The target was the mitochondrial import receptor subunit TOM20 homolog from Percomorphaceae, or possibly one domain of it. The site lay mostly on helices, where nonpolar side chains mingled with glutamates and glutamines.

Target sequence: KERAGLAKLPDLKDAEAVQKFFLEEIQLGEELLAQGDYEKGVDHLTNAIAVCGQPQQLLQVLQQTLPPPVFQMLLTKLPSISQQLRVLCLAQGDFDT

Starting antibody Fv: VH: QVQLQESGPGLVKPSETLSLTCAVSGHSVTSFYFWGWIRQPPGRGLEWIGSINYYGRTTTNPSLKSRATISVDTSKNQFSLKLNSVTAADTAVYYCARRRIVTQEIDYWGQGTLVTVSS VL: DIQLTQSPSFLSASVGDRVTIICRASQGSFSNLAWYQQKPGKAPKLLIYAASVLESGVPSRFSGSGSGTEFTLTISSLQPEDFATYYCQQSENLILTFGQGTKVEIK

A model of the two together, with the target as the first chain:
Amino acid sequence: KERAGLAKLPDLKDAEAVQKFFLEEIQLGEELLAQGDYEKGVDHLTNAIAVCGQPQQLLQVLQQTLPPPVFQMLLTKLPSISQQLRVLCLAQGDFDT
Amino acid sequence: QVQLQESGPGLVKPSETLSLTCAVSGHSVTSFYFWGWIRQPPGRGLEWIGSINYYGRTTTNPSLKSRATISVDTSKNQFSLKLNSVTAADTAVYYCARRRIVTQEIDYWGQGTLVTVSS
Amino acid sequence: DIQLTQSPSFLSASVGDRVTIICRASQGSFSNLAWYQQKPGKAPKLLIYAASVLESGVPSRFSGSGSGTEFTLTISSLQPEDFATYYCQQSENLILTFGQGTKVEIK
């Protein structure tokens, strides 16, 4: 079953669905990176970051493990993911924090 | 099917170097994982020694940092541990292991090999 | 570095009992705690990762919960094959730490 970008995000109120989505996107991203498909691999990793509550810790792990050019590619996509994460948080009703 | 198998001498003399190799089958050591070593003294708990990814980036238990070297040989699909200046305290079952990057759990373990440090 | 302390270190139980094992971390971190089962003479086997996610092929009587500094492994109805030593494991800054283990024995 193929995933299509952020249109397929889980219900953010469903912690179990969010965790499952996070782990599945990480596993798929890692597999694609190992196959040399850096663009698709990074896309899936950014999907996982989009639902991560503390993305800085995840980014520290990725910085220490990804090839530098691949990590730079991921950084290039972070502004859009951070924006999308902010939108998703607003949709959950967390307006004053 | 991923399999990990330790090999190396079962007996090492004090002050010498313990050398172990882990052969990986069913998967490439160049894949996006940490490859590492964990040991267990007889009747004791588990102690992480260190890990390496396919780029050669290593992280080592601070207590073993000065003595432990982990390396990868991509042409043989293997990774290795060298532990210098061993003493009787280094007697343990040594496991090689594959660790997932983000969630950091070990999903495959070797069967383990006992290394005894004795005169 | 995170220190992990398991409670109890030793537990005597009967088949059918509900068993709870606690793992406490010395400081809070990302909820990436894992649980392993180890039988004598064998390598550990992954049961639970990410605090609460059951590894494929692990019986549903095993469950994990917790966050922050306190985590639990629960066996809802202990079976004969569950008598083993259980370890928790966490990581921070790529350094792995294991709890000291909990041995579950027949009463």

Binder residues carry HC for heavy chain or LC for light chain, and unprefixed residues are the target's. Numbering is sequential along each chain, not by an antibody scheme. Nothing was measured in a lab: both the structures and the effects of edits were computed.

Each step was compared with the template, the best design so far. The first made HC I101N in CDR-H3, where the isoleucine's contacts were unknown because the starting Fv could not be placed reliably. The edit was predicted to give a better binder and was kept. HC N101 rested on T65, and its backbone hydrogen-bonded to E30. Asparagine may have helped the loop settle, though there was no earlier pose for comparison.

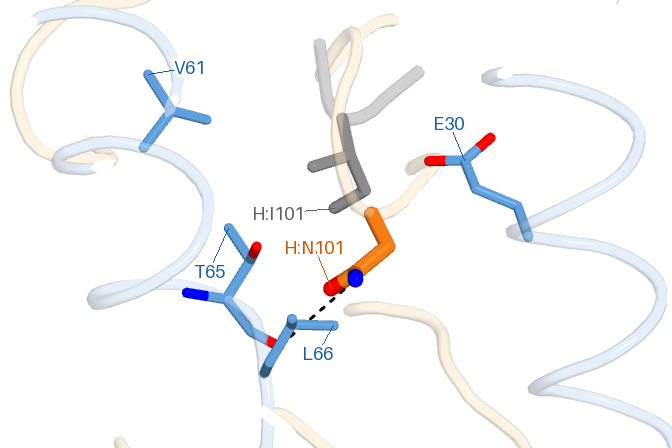
HC I101N is shown with the old side chain gray, the new one orange, and target E30, V61, T65 and L66 blue. Each close-up shows one of several predicted models, with close polar atoms joined by dashes; the text counts only contacts that most of the models share.

HC N53G removed a CDR-H2 side chain that grazed T65. Predicted affinity was roughly maintained, and the template stayed. Glycine made no lasting contact, suggesting that the original touch mattered little.

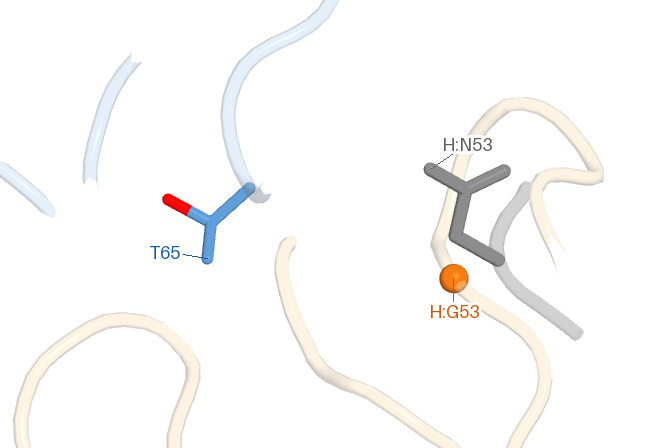
HC N53G is shown beside target T65.

HC N101W/LC L94A replaced the asparagine at E30 and T65, along with a CDR-L3 leucine lying against Q64. In the model, the pair strongly disfavored binding and was dropped. No reliable pose remained. Tryptophan's bulk, the lost leucine contact, or both could have been responsible.

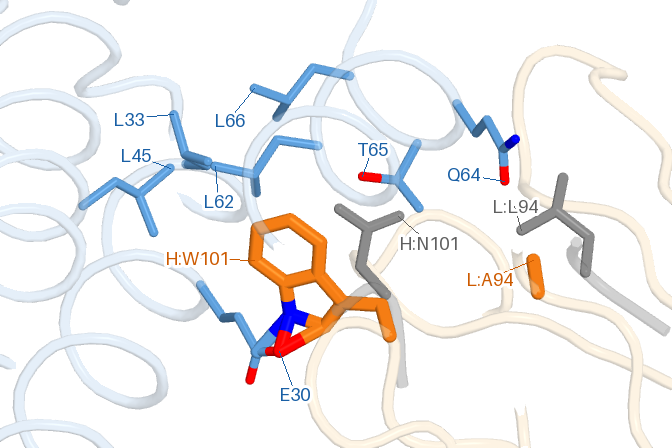
HC N101W/LC L94A is shown with target residues including E30, Q64 and T65.

HC F32L/E105R changed a CDR-H1 phenylalanine touching L33 and L66, and a CDR-H3 glutamate with no regular partner. Computed affinity improved, and both edits joined the template. HC L32 met L33 and P67, while HC R105 formed a salt bridge with E30. HC R100 gained a salt bridge to E31 and HC T103 a backbone hydrogen bond to E30, although HC Y55 left L66. Reversing a negative charge near two target glutamates plausibly helped, but neither edit was tested alone.

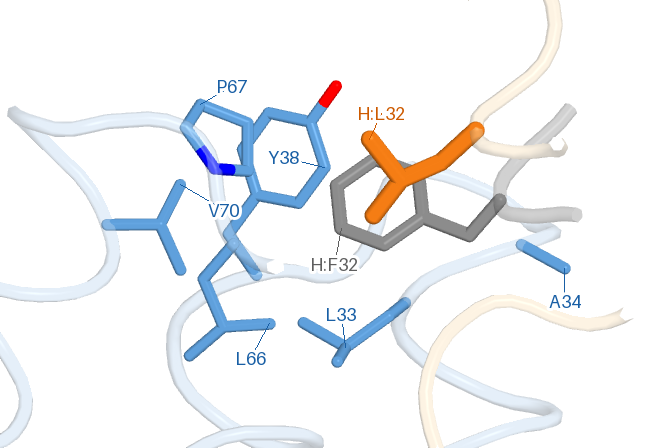
HC F32L is shown with target residues including L33, L66 and P67.

LC E55Q neutralized a CDR-L2 residue without steady target contact. The binder was predicted to be essentially unchanged, so the template stood. Glutamine also found no partner, and this charge was probably too remote to matter.

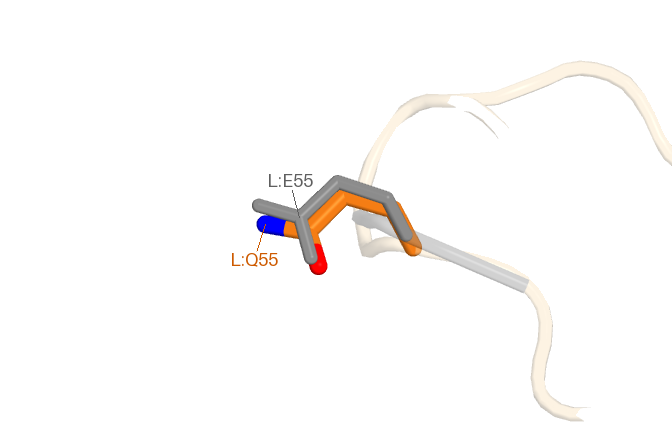
LC E55Q is shown with no target residue near enough to draw.

HC Y55R replaced a CDR-H2 tyrosine resting on P67. Modelled affinity decreased sharply, and the edit was discarded. Arginine held no contact, and the Fv adopted a different pose. Aromatic rings sit well against proline, so the tyrosine may have helped fix the orientation.

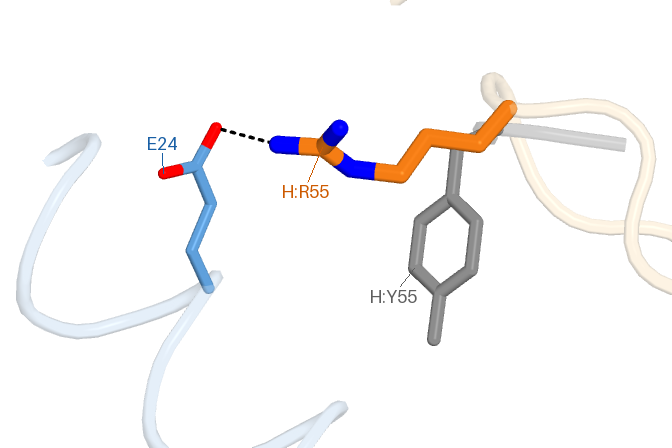
HC Y55R is shown near target E24, with the old binder laid onto the new pose.

LC Y49H altered a framework tyrosine lying against Q27. The edit was predicted to favor binding and was carried forward. Histidine hydrogen-bonded to Q27, while LC V53 lost touch with L23. A ring nitrogen can pair with a glutamine amide, which may have helped in this template.

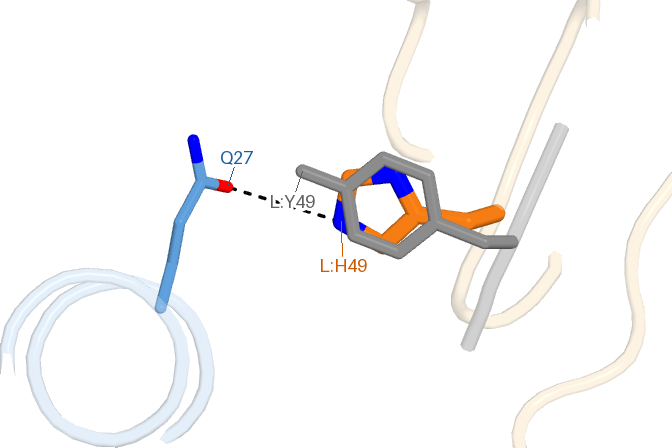
LC Y49H is shown beside target Q27.

HC R100G/LC S31L removed a CDR-H3 arginine salt-bridged to E30 and E31, and a CDR-L1 serine with no stable contact. Expected affinity improved, making this the template. HC G100 only skimmed E30, but HC N101 gained a backbone hydrogen bond to it. LC L31 reached F22 and LC V53 regained L23, while LC L94 loosened from Q64. Added nonpolar contact or a more flexible loop may have outweighed the lost salt bridges, though the two edits were not separated.

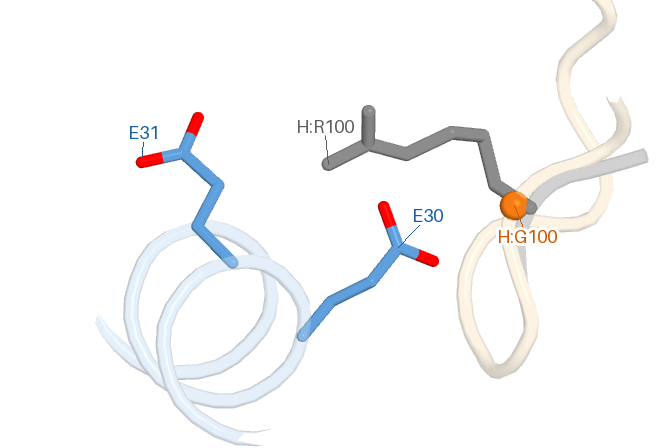
HC R100G is shown with target E30 and E31.

HC N101V/LC N32Y exchanged two asparagines, the first hydrogen-bonded to E30 and T65, the second in CDR-L1 without a steady partner. The prediction was a binder of similar strength, and neither edit was kept. HC V101 made backbone hydrogen bonds to E30 and T65, and LC Y32 met V61. HC V102 reached L45, while LC F30 traded L58 for Q19 and L23. Gains and losses may have balanced.

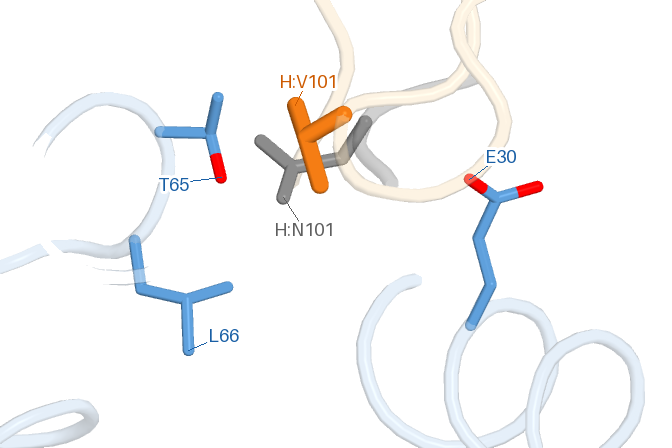
HC N101V, from the paired edit, is shown with target E30, T65 and L66.

The next step made HC N101V alone, again replacing the partner of E30 and T65. Computed affinity held about level, and the template stayed. Valine kept the backbone bond to E30 but not the bonds to T65, suggesting that the main chain mattered more here than the amide.

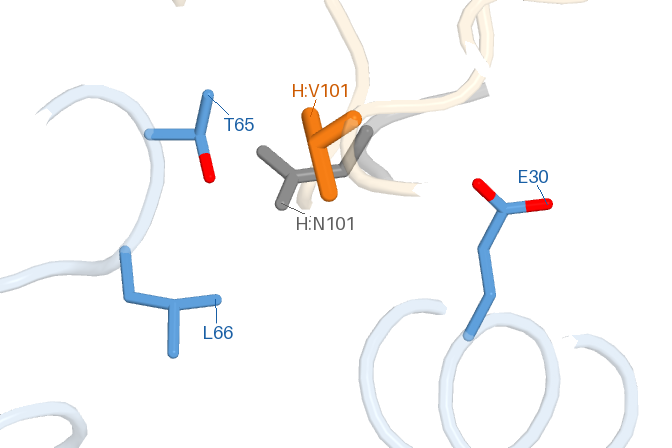
HC N101V alone is shown with target E30, T65 and L66.

LC N32Y alone enlarged the unengaged CDR-L1 asparagine. It was modelled as roughly binding-neutral and was not adopted. Tyrosine touched V61 and LC L94 returned to Q64, but LC F30 left L58, perhaps cancelling the gain.

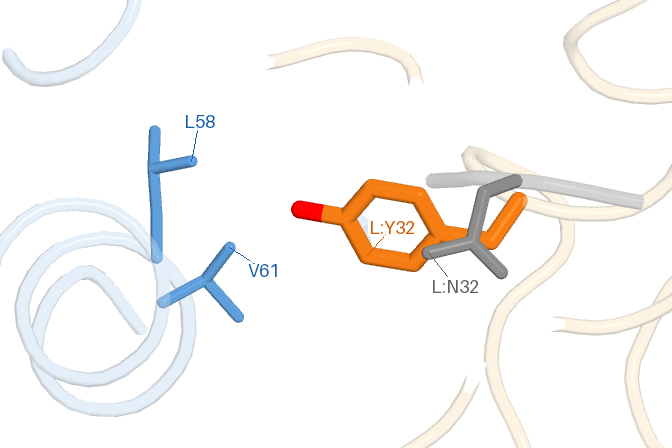
LC N32Y is shown with target L58 and V61.

LC H49Y restored tyrosine in place of the histidine bonded to Q27. Predicted affinity was about unaltered, so histidine remained. Tyrosine only brushed Q27, while LC L31 gained I26 and LC L94 gained Q64. Histidine's earlier advantage apparently depended on its surroundings, which had since changed.

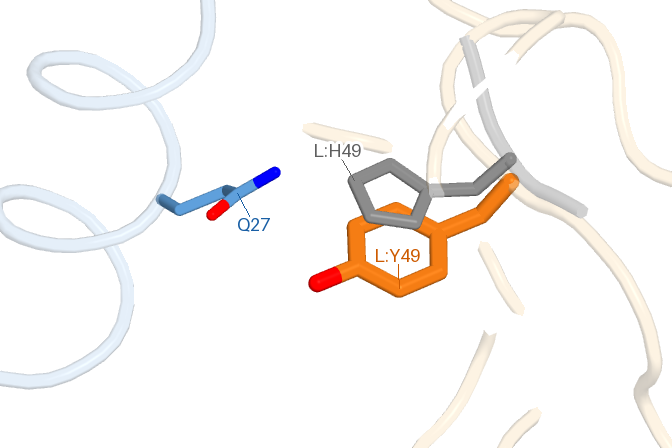
LC H49Y is shown beside target Q27.

HC G100N/LC L94Y enlarged two residues in light contact, the glycine with E30 and the leucine with Q64 and T65. A far poorer binder was predicted, and the pair was rejected. The Fv could no longer be placed with confidence. Lost loop flexibility or crowding by tyrosine could have explained it.

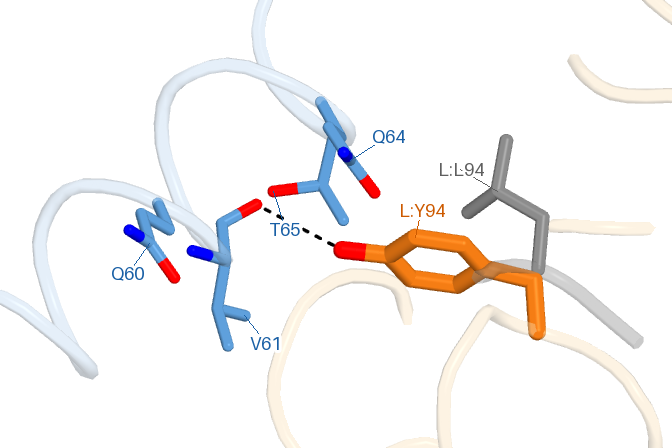
LC L94Y is shown with target Q60, V61, Q64 and T65.

HC Q104L replaced a CDR-H3 glutamine that grazed E30 and T65. Modelled affinity decreased, and glutamine stayed. Leucine merely brushed those residues and V61. HC N101 bonded to T65 through its backbone in place of its side chain, LC F30 lost L58, and LC L31 lost F22. The edit seemed to unsettle other contacts while adding little itself.

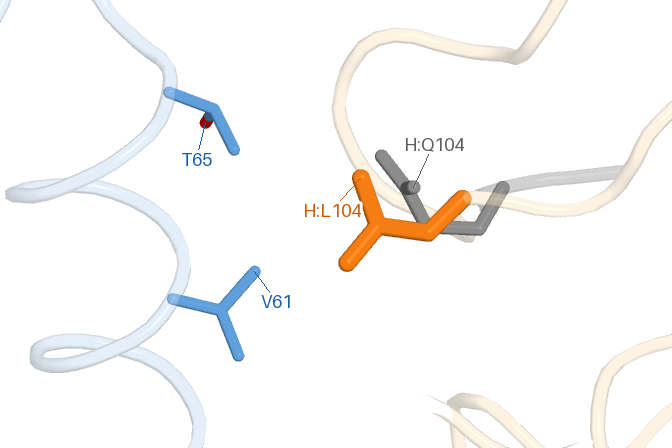
HC Q104L is shown with target V61 and T65.

HC L32D put a carboxylate where leucine lay against L33 and P67. It was computed to disfavor binding heavily and was dropped. Aspartate made only glancing contact with L33, A34, Y38 and P67, and contacts elsewhere with T65 and L58 were lost. This largely nonpolar patch probably could not repay the cost of stripping water from a charge.

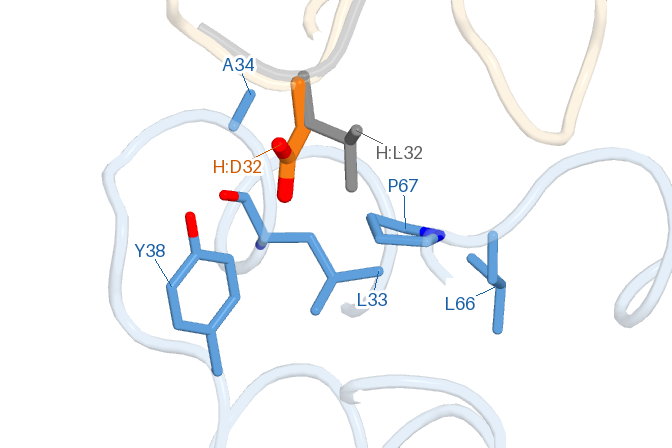
HC L32D is shown with target L33, A34, Y38, L66 and P67.

HC L32P replaced the same leucine on L33 and P67. Predicted affinity was compromised, though less severely, and the template stood. Proline met L33 and A34, while HC Y54 reached P67 and HC Y55 reached P68. However, hydrogen bonds from HC R57 to Q64 and HC N101 to T65 disappeared. The short, rigid ring may have shifted how the loops sat.

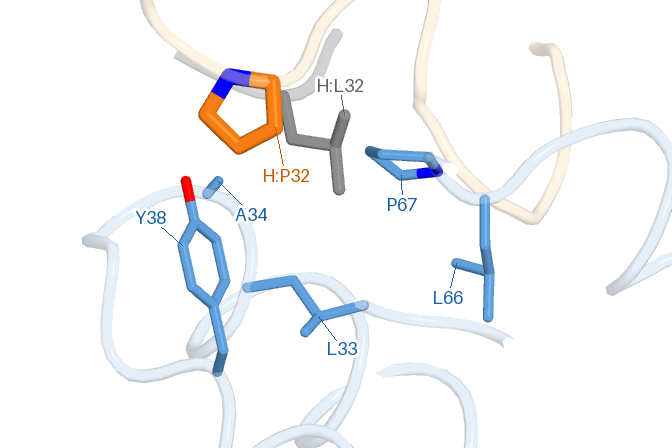
HC L32P is shown with target L33, A34, Y38, L66 and P67.

The best design carried HC F32L/R100G/I101N/E105R and LC S31L/Y49H. It had a confidently modelled interface and was predicted to bind far better than the start.

Final sequence: VH: QVQLQESGPGLVKPSETLSLTCAVSGHSVTSLYFWGWIRQPPGRGLEWIGSINYYGRTTTNPSLKSRATISVDTSKNQFSLKLNSVTAADTAVYYCARRGNVTQRIDYWGQGTLVTVSS VL: DIQLTQSPSFLSASVGDRVTIICRASQGSFLNLAWYQQKPGKAPKLLIHAASVLESGVPSRFSGSGSGTEFTLTISSLQPEDFATYYCQQSENLILTFGQGTKVEIK

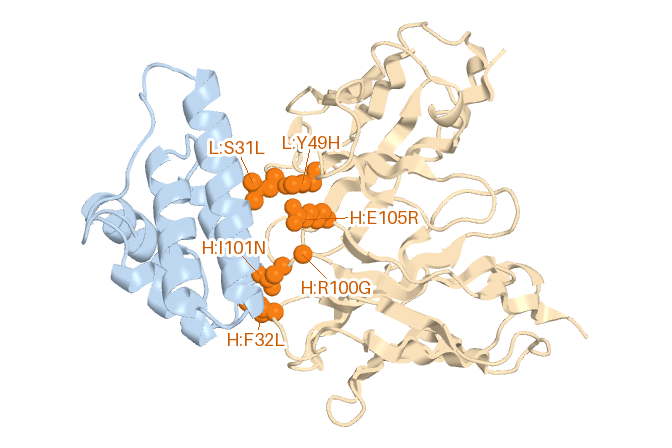
The final complex is shown with the target pale blue, the binder pale orange, and side chains differing from the start as orange spheres.

The predictions favored a CDR-H3 that held E30 through the backbone of HC N101, V102 and T103, with the valine against I26 and L62. Asparagine or valine served at HC 101, and glutamine beat leucine at HC 104. Salt bridges appeared dispensable, since HC 100 ended as glycine and HC R105 finally rested on Q27.

Around that center, they favored nonpolar or aromatic side chains: HC L32 on L33 and P67, HC Y55 on P67, LC F30 on L58, and LC L31 on F22. Histidine or tyrosine eventually suited LC 49. They argued against aspartate or proline at HC 32, arginine at HC 55, and the pairs HC N101W/LC L94A and HC G100N/LC L94Y.